# Design review: an antibody Fv against the HssR response regulatory domain

The target was the response regulatory domain of the heme response regulator HssR from Staphylococcus saprophyticus subsp. saprophyticus.

Target sequence: TCLIVDDDPKILEYVSKYIEREHFETIVQSSAENALSYLETHQVDIAIVDVMMGKMSGFELCKILKEDFDIPVIMLTARDALSDKEQAYLTGTDDYVTKPFEVKELMFRIKAVL

Starting Fv: VH: QVQLQESGPGLVKPSETLSLTCTVSGFSVSNNNLHWVRQAPGKGLEWLGVILSRGITGYNTPFTSRLTISVDTSKNQFSLKLSSVTAADTAVYYCARMHLYRDAHWGQGTLVTVSS VL: EIVLTQSPDFQSVTPKEKVTITCRASQSIDPVLHWYQQKPDQSPKLLIKHATILQSGIPSRFSGSGSGTDFTLTINSLEAEDAATYYCQQLFNLPRTFGQGTKLEIK

Computed backbone of the complex, before any changes:
Amino acid sequence: TCLIVDDDPKILEYVSKYIEREHFETIVQSSAENALSYLETHQVDIAIVDVMMGKMSGFELCKILKEDFDIPVIMLTARDALSDKEQAYLTGTDDYVTKPFEVKELMFRIKAVL
Amino acid sequence: QVQLQESGPGLVKPSETLSLTCTVSGFSVSNNNLHWVRQAPGKGLEWLGVILSRGITGYNTPFTSRLTISVDTSKNQFSLKLSSVTAADTAVYYCARMHLYRDAHWGQGTLVTVSS
Amino acid sequence: EIVLTQSPDFQSVTPKEKVTITCRASQSIDPVLHWYQQKPDQSPKLLIKHATILQSGIPSRFSGSGSGTDFTLTINSLEAEDAATYYCQQLFNLPRTFGQGTKLEIK
């Protein structure tokens, strides 16, 4: 099961459709807070998280998912927006994909993490 | 339902190794980040270190040469070893699971006195 | 290492008063900060998580605010049972660090 967190409904629809074509179940959430509420009672195998979100940033959510839930995370980021602060949230072998992205690259990274 | 409990000798001689075990229930040591914290009498809380769910350890800088944290998944326990102790290591030692967002659970603490 | 400096170190307060305790971080820690209450001979008890979220079972007179480097714990109407030492803790980076503590006593 793949959790997708992005505040852009077009990205959620696009990514979830492609991942479902690859025979993975998807759960989409439009905010970090909604994703965390879902995870109180459900489990997922991997998360795809947008860097640029409202109140709670994707970097902050990534840290919580890894540390509190032990869920591997792939970040979706605008390459030119990375800062020293944002990079401080990246840990270890976490992967990221720069927008605009090819969904084939995303699936390859998902399969490699799993 | 989550519980953590420290155990080990309450008295350790100077220059010897302080060894403590934390027994947990309600969760698996293999899927969690596990911490040790201590508190000298009348003093504040001092973070000692963590063992991450994947086995990587992180120690507070003053303890990097003396501290070892390890996990025994078969017993659902994790342990602290602090070598070459002195009177300054006299403290109440706590084990804990600390989340960034969800919760934090602490053991009741165990006093370890370093004395001849 | 991220240093957390609490203020005040000690405060003697009258019941029903509003109490404010501050925690200042030596660098931005976003809101990854917890507040604990510790009574004598007890382990720390989580009050506020992630700077502003009240832990389940904690009375609503406790609240947390702040982000970045400046954080505040507020007790809106102090009760006698709130006499304790309060600590902030950052979980943004390793090593995890605590503030030096703020002791509240009842007048």

Binder residues are marked HC (heavy chain) or LC (light chain) and numbered sequentially along each chain. Unmarked residues belong to the target. All structures and outcomes here are unverified predictions from a structural model.

The site was largely helical. Acidic E60, E67 and D68 lay alongside K63 and the hydrophobic L36, M56, I64 and F69, with K85 and Y89 within reach of the light chain. Each candidate was made from the current lead, initially the starting Fv, and compared with it.

## The HC CDR3 loop and the light chain's outer positions

The first candidate combined HC L100Q and LC I53T. HC L100 had rested against K63, I64 and E67, with a backbone hydrogen bond to D68, while LC I53 had no lasting contact. For this binder, the pair was predicted to hinder binding severely and was dropped. No reliable bound structure emerged. A polar amide probably suited the surface around I64 poorly, although the edits were not separated.

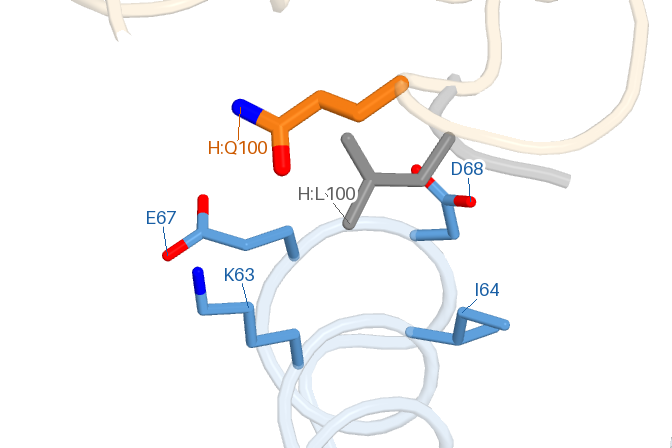
HC L100Q is shown with target K63, I64, E67 and D68, with the old side chain gray, the new one orange and target residues blue. Throughout, dashed lines are the polar contacts of just the one model drawn; only those that persist from model to model count as bonds in the text.

Next came HC R102Y with LC D30S. The arginine had hydrogen-bonded to D68 and lain against D68 and F69, while the aspartate had formed a salt bridge with K85 and a hydrogen bond with Y89. So edited, the binder was expected to bind less readily, and neither edit was kept. Its placement was uncertain, and lost polar contacts on either chain could have been responsible.

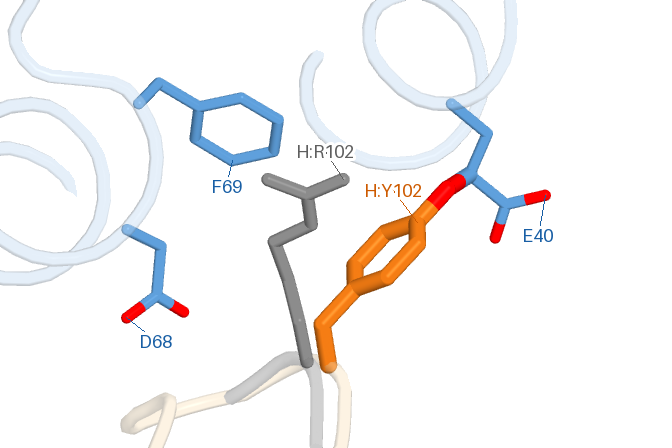
HC R102Y is shown with target E40, D68 and F69.

## LC position 32, beside E60 and K63

LC V32F replaced a valine that had only grazed E60. The edit likely favored complex formation, and this candidate became the current lead. The ring lay against E60 and K63, plausibly covering aliphatic stretches that valine could not reach. Elsewhere, HC R54 gained a salt bridge with D70, and LC H50 lost a hydrogen bond to E60.

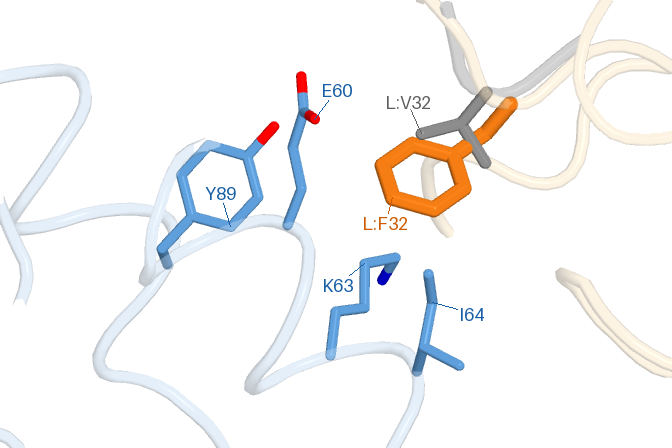
LC V32F is shown with target E60, K63, I64 and Y89.

LC F32L exchanged that ring, with its E60 and K63 contacts, for a branched side chain. The predicted effect was about neutral, so phenylalanine stayed. Leucine touched only K63, but LC H50 bonded to E60, and LC D30 engaged K85 and Y89. These polar gains may have offset the reduced packing.

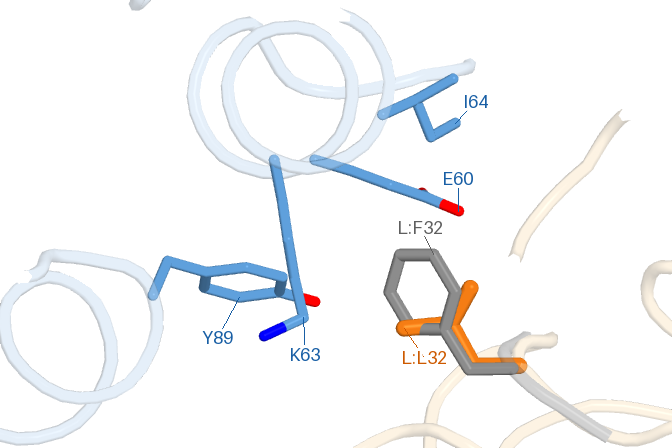
LC F32L is shown with target E60, K63, I64 and Y89.

## The surface from K63 to D70

HC L100Y and LC F32Y placed tyrosines at two positions that had touched K63, the first also contacting I64, E67 and D68, and the second E60. The variant's modelled affinity seemed far lower than the current lead's, and it was set aside. No dependable pose was found. Crowding at HC 100 or a poorly accommodated hydroxyl at either position could explain the loss.

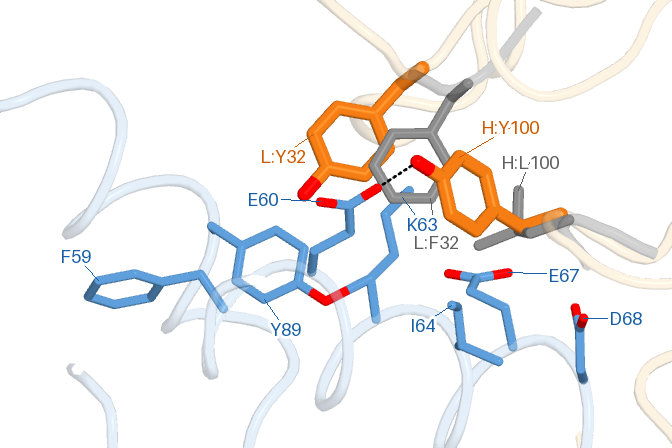
HC L100Y and LC F32Y are shown with target F59, E60, K63, I64, E67, D68 and Y89.

HC R102Y was then made alone, replacing the arginine that had held D68 and leaned on F69. For this binder, it was predicted to hinder binding and was not retained. Tyrosine still touched F69, reached E40 and hydrogen-bonded to the L36 backbone, but it left D68. The new contacts apparently could not replace arginine's bonds to that acidic residue.

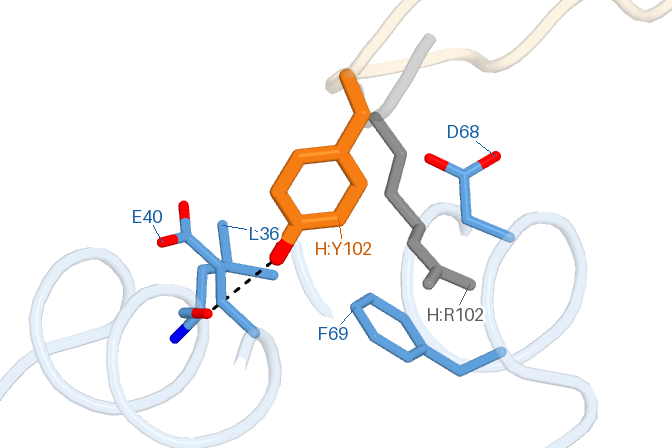
HC R102Y is shown with target L36, E40, D68 and F69.

Another candidate paired HC N33K, at an asparagine that had brushed E67, with HC R102D, at the arginine beside D68 and F69. With these edits, the binder was expected to bind far less readily, and the current lead stood. The model could not place it with confidence. Repulsion between the new aspartate and D68 was a plausible cause, though the lysine may have contributed.

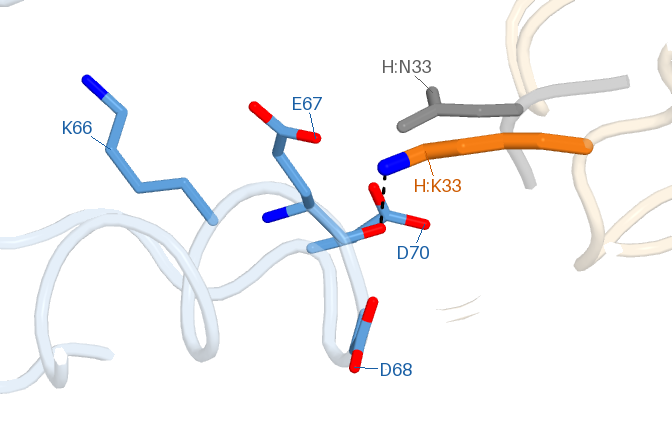
HC N33K is shown with target K66, E67, D68 and D70.

HC L100E changed only the leucine seated against K63, I64 and E67. It likely disfavored complex formation strongly and was discarded. There was no trustworthy pose to inspect, but glutamate would presumably have both sacrificed hydrophobic packing and brought negative charge beside E67 and D68.

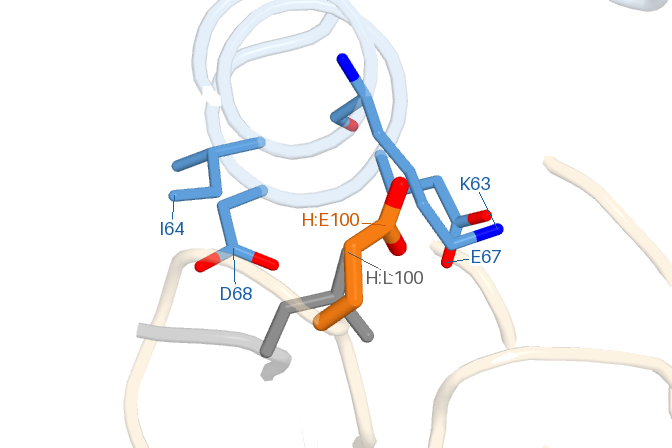
HC L100E, laid onto the earlier design's pose, is shown with target K63, I64, E67 and D68.

HC N31K and HC L34P altered an asparagine that had skimmed D70 and a leucine with no persistent target contact. Their computed effect was roughly neutral, and neither was carried forward. Lysine still only skimmed D70 and proline stayed off the target, suggesting that a nearby opposite charge added little without a close pairing.

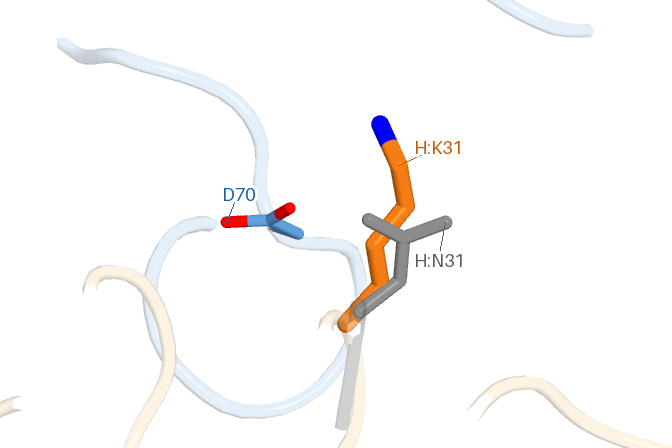
HC N31K is shown with target D70.

HC L100K came with LC R96K. The leucine had covered K63, I64 and E67, and the arginine had formed a salt bridge with E67. Predicted affinity appeared far below that of the current lead, which was kept. No convincing complex formed in the model. Positive charge near acidic residues apparently did not make up for losing leucine's packing, arginine's geometry or both.

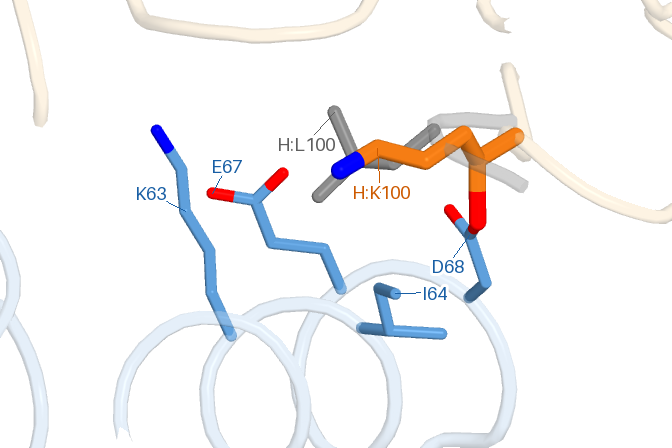
HC L100K is shown with target K63, I64, E67 and D68.

## The loops around E67 and E60

HC L52K and LC L94Y replaced two leucines that had made no consistent target contact. For this binder, the pair was predicted to help binding, and both entered the current lead. LC Y94 hydrogen-bonded to E67, as did HC N33, and LC F92 settled against K63. HC K52 had no stable contact in this structure. Fuller bonding around E67 was the likely reason, though neither edit was tested alone.

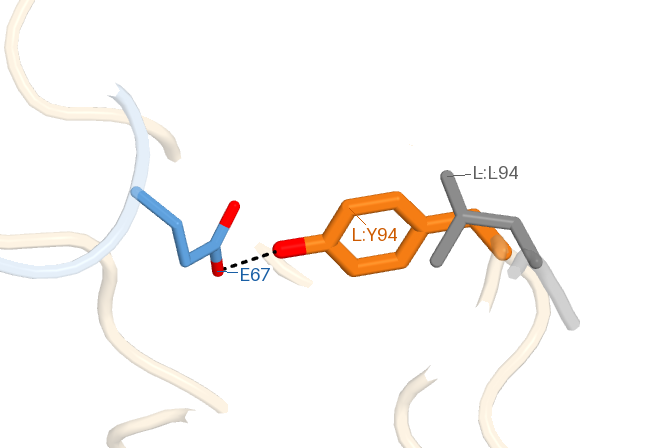
LC L94Y is shown with target E67.

HC G58Y was combined with LC P31S. The glycine had not engaged the target, whereas the proline had rested on E60. The edited binder was expected to bind more readily and became the current lead. LC S31 made a backbone hydrogen bond to E60, while HC Y58 found no regular partner. Salt bridges appeared from HC K52 to E67 and from LC D30 to K85, and HC L100 extended its packing to D68. Replacing proline frees a backbone NH, which may have helped, but the gain belonged to the pair.

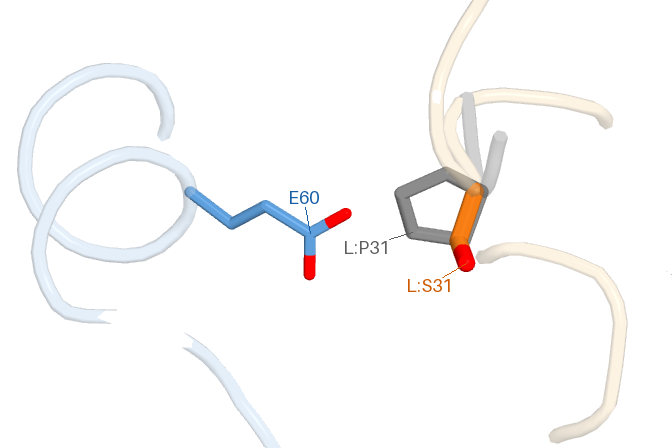
LC P31S is shown with target E60.

## The flanks at D70, K85 and Y89

HC R54P and LC D30I replaced the salt-bridge partners of D70 and K85, respectively. The aspartate had also bonded to Y89 and pressed against the like-charged E60. Together they likely left complex formation about unchanged, and they were not adopted. Proline lost hold of D70, while isoleucine lay against E60 and Y89. LC H50 bonded to E60 in place of LC S31, and HC L100 lost its packing on D68. Relief of repulsion may have balanced the losses.

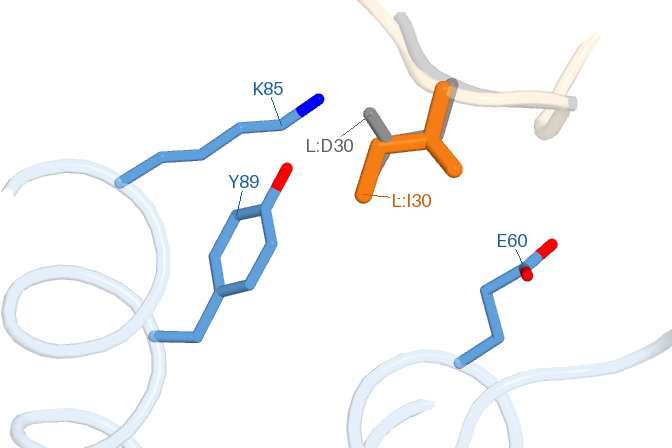
LC D30I is shown with target E60, K85 and Y89.

HC N32S, at a position without lasting contact, accompanied LC D30E, at the aspartate beside E60, K85 and Y89. The modelled effect was about neutral, leaving the current lead in place. HC S32 stayed off the target. Glutamate kept the Y89 bond and remained near E60, but showed no K85 bridge, and LC S31 lost its E60 bond. Those contacts seemed to carry little weight.

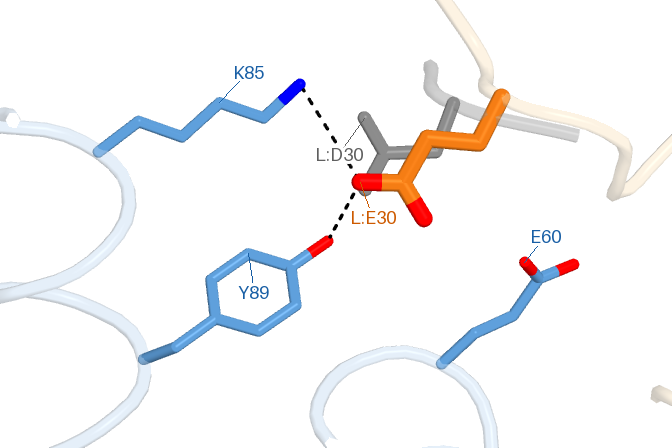
LC D30E is shown with target E60, K85 and Y89.

## From the I64 surface out to Y89

HC L100H replaced the leucine that by then touched K63, I64, E67 and D68. The variant's predicted affinity seemed lower than the current lead's, so leucine stayed. Histidine kept the I64, E67 and D68 contacts and added a hydrogen bond to E67, but left K63. HC Y101 traded M56 for E40, and both HC N33 and HC K52 lost their bonds to E67. The new bond probably cost more in the surrounding network than it returned.

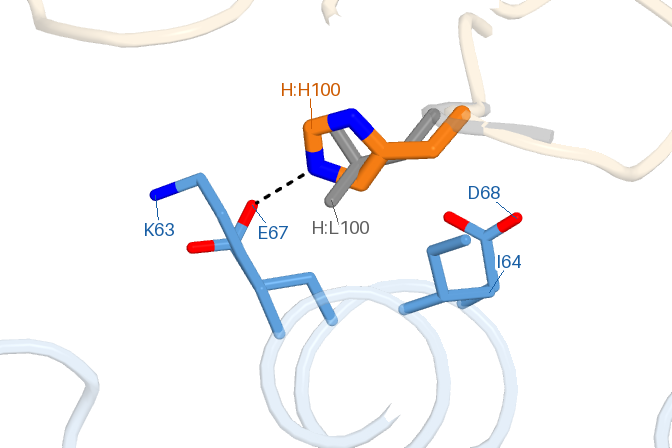
HC L100H is shown with target K63, I64, E67 and D68.

LC F92K changed a residue that had lain against K63 and Y89 and made a backbone hydrogen bond to K63. For this binder, it was predicted to be roughly binding-neutral and was not kept. The backbone bond survived, but the packing disappeared, as did LC D30's bonds to K85 and Y89. LC H50 gained a bond to E60. The backbone may have mattered more here than the ring.

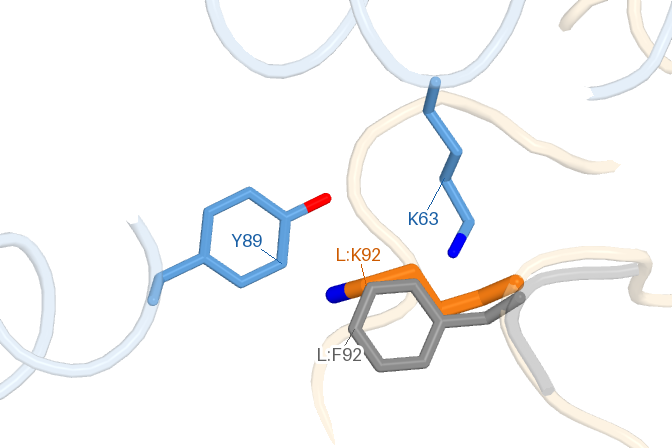
LC F92K is shown with target K63 and Y89.

LC D30E was also paired with LC T52S. The aspartate had contacted E60, K85 and Y89, and the threonine had no regular partner. The binder was expected to bind about as before, and neither edit was taken up. Glutamate held both K85 and Y89 while remaining near E60, LC S52 stayed clear, and LC S31 again lost its E60 bond. Lengthening the acid apparently offered no net benefit.

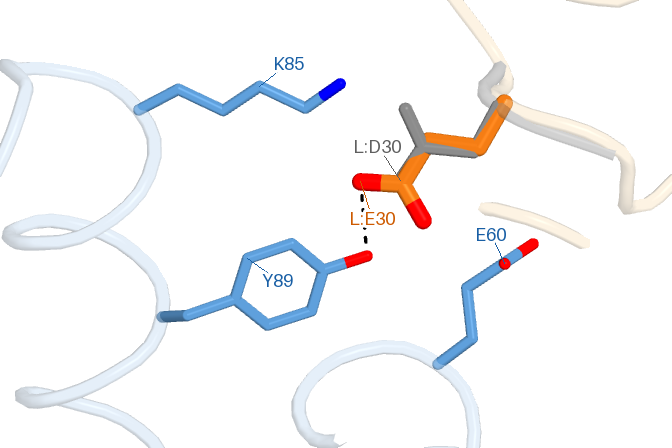
LC D30E is shown with target E60, K85 and Y89.

## The interface as a whole

The best design carried HC L52K, HC G58Y, LC P31S, LC V32F and LC L94Y. It ranked far above the starting Fv in the predictions, and its interface was modelled with moderate confidence.

Its sequence: VH: QVQLQESGPGLVKPSETLSLTCTVSGFSVSNNNLHWVRQAPGKGLEWLGVIKSRGITYYNTPFTSRLTISVDTSKNQFSLKLSSVTAADTAVYYCARMHLYRDAHWGQGTLVTVSS VL: EIVLTQSPDFQSVTPKEKVTITCRASQSIDSFLHWYQQKPDQSPKLLIKHATILQSGIPSRFSGSGSGTDFTLTINSLEAEDAATYYCQQLFNYPRTFGQGTKLEIK

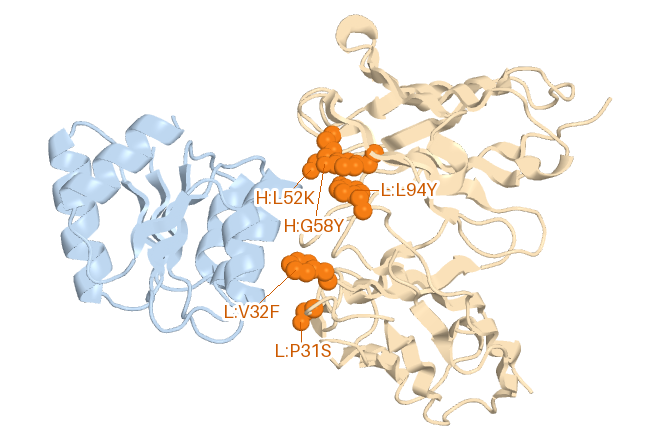
The whole final complex is shown with the target pale blue, the binder pale orange and side chains that differ from the start as orange spheres.

The predictions favored an HC CDR3 anchored to D68 through backbone hydrogen bonds, with leucine at HC 100 against I64 and arginine at HC 102 beside D68 and F69. HC Y101 covered L36, M56 and I64, but was never varied. At LC 32, they favored a hydrophobic side chain large enough to reach K63, with phenylalanine and leucine about equal.

They also favored hydrogen-bond donors and positive charges around E67, supplied by HC N33, HC K52, LC Y94 and LC R96, as well as LC S31 together with HC Y58. That evidence came from paired edits, so individual contributions remained uncertain. LC 30, LC 92 and HC 54 tolerated the changes tried, even when salt bridges or packing were lost.

The changes to avoid, on these predictions, lay at HC 100 and HC 102. Every candidate with a polar, charged or aromatic replacement for that leucine ranked lower, as did every candidate that gave up that arginine.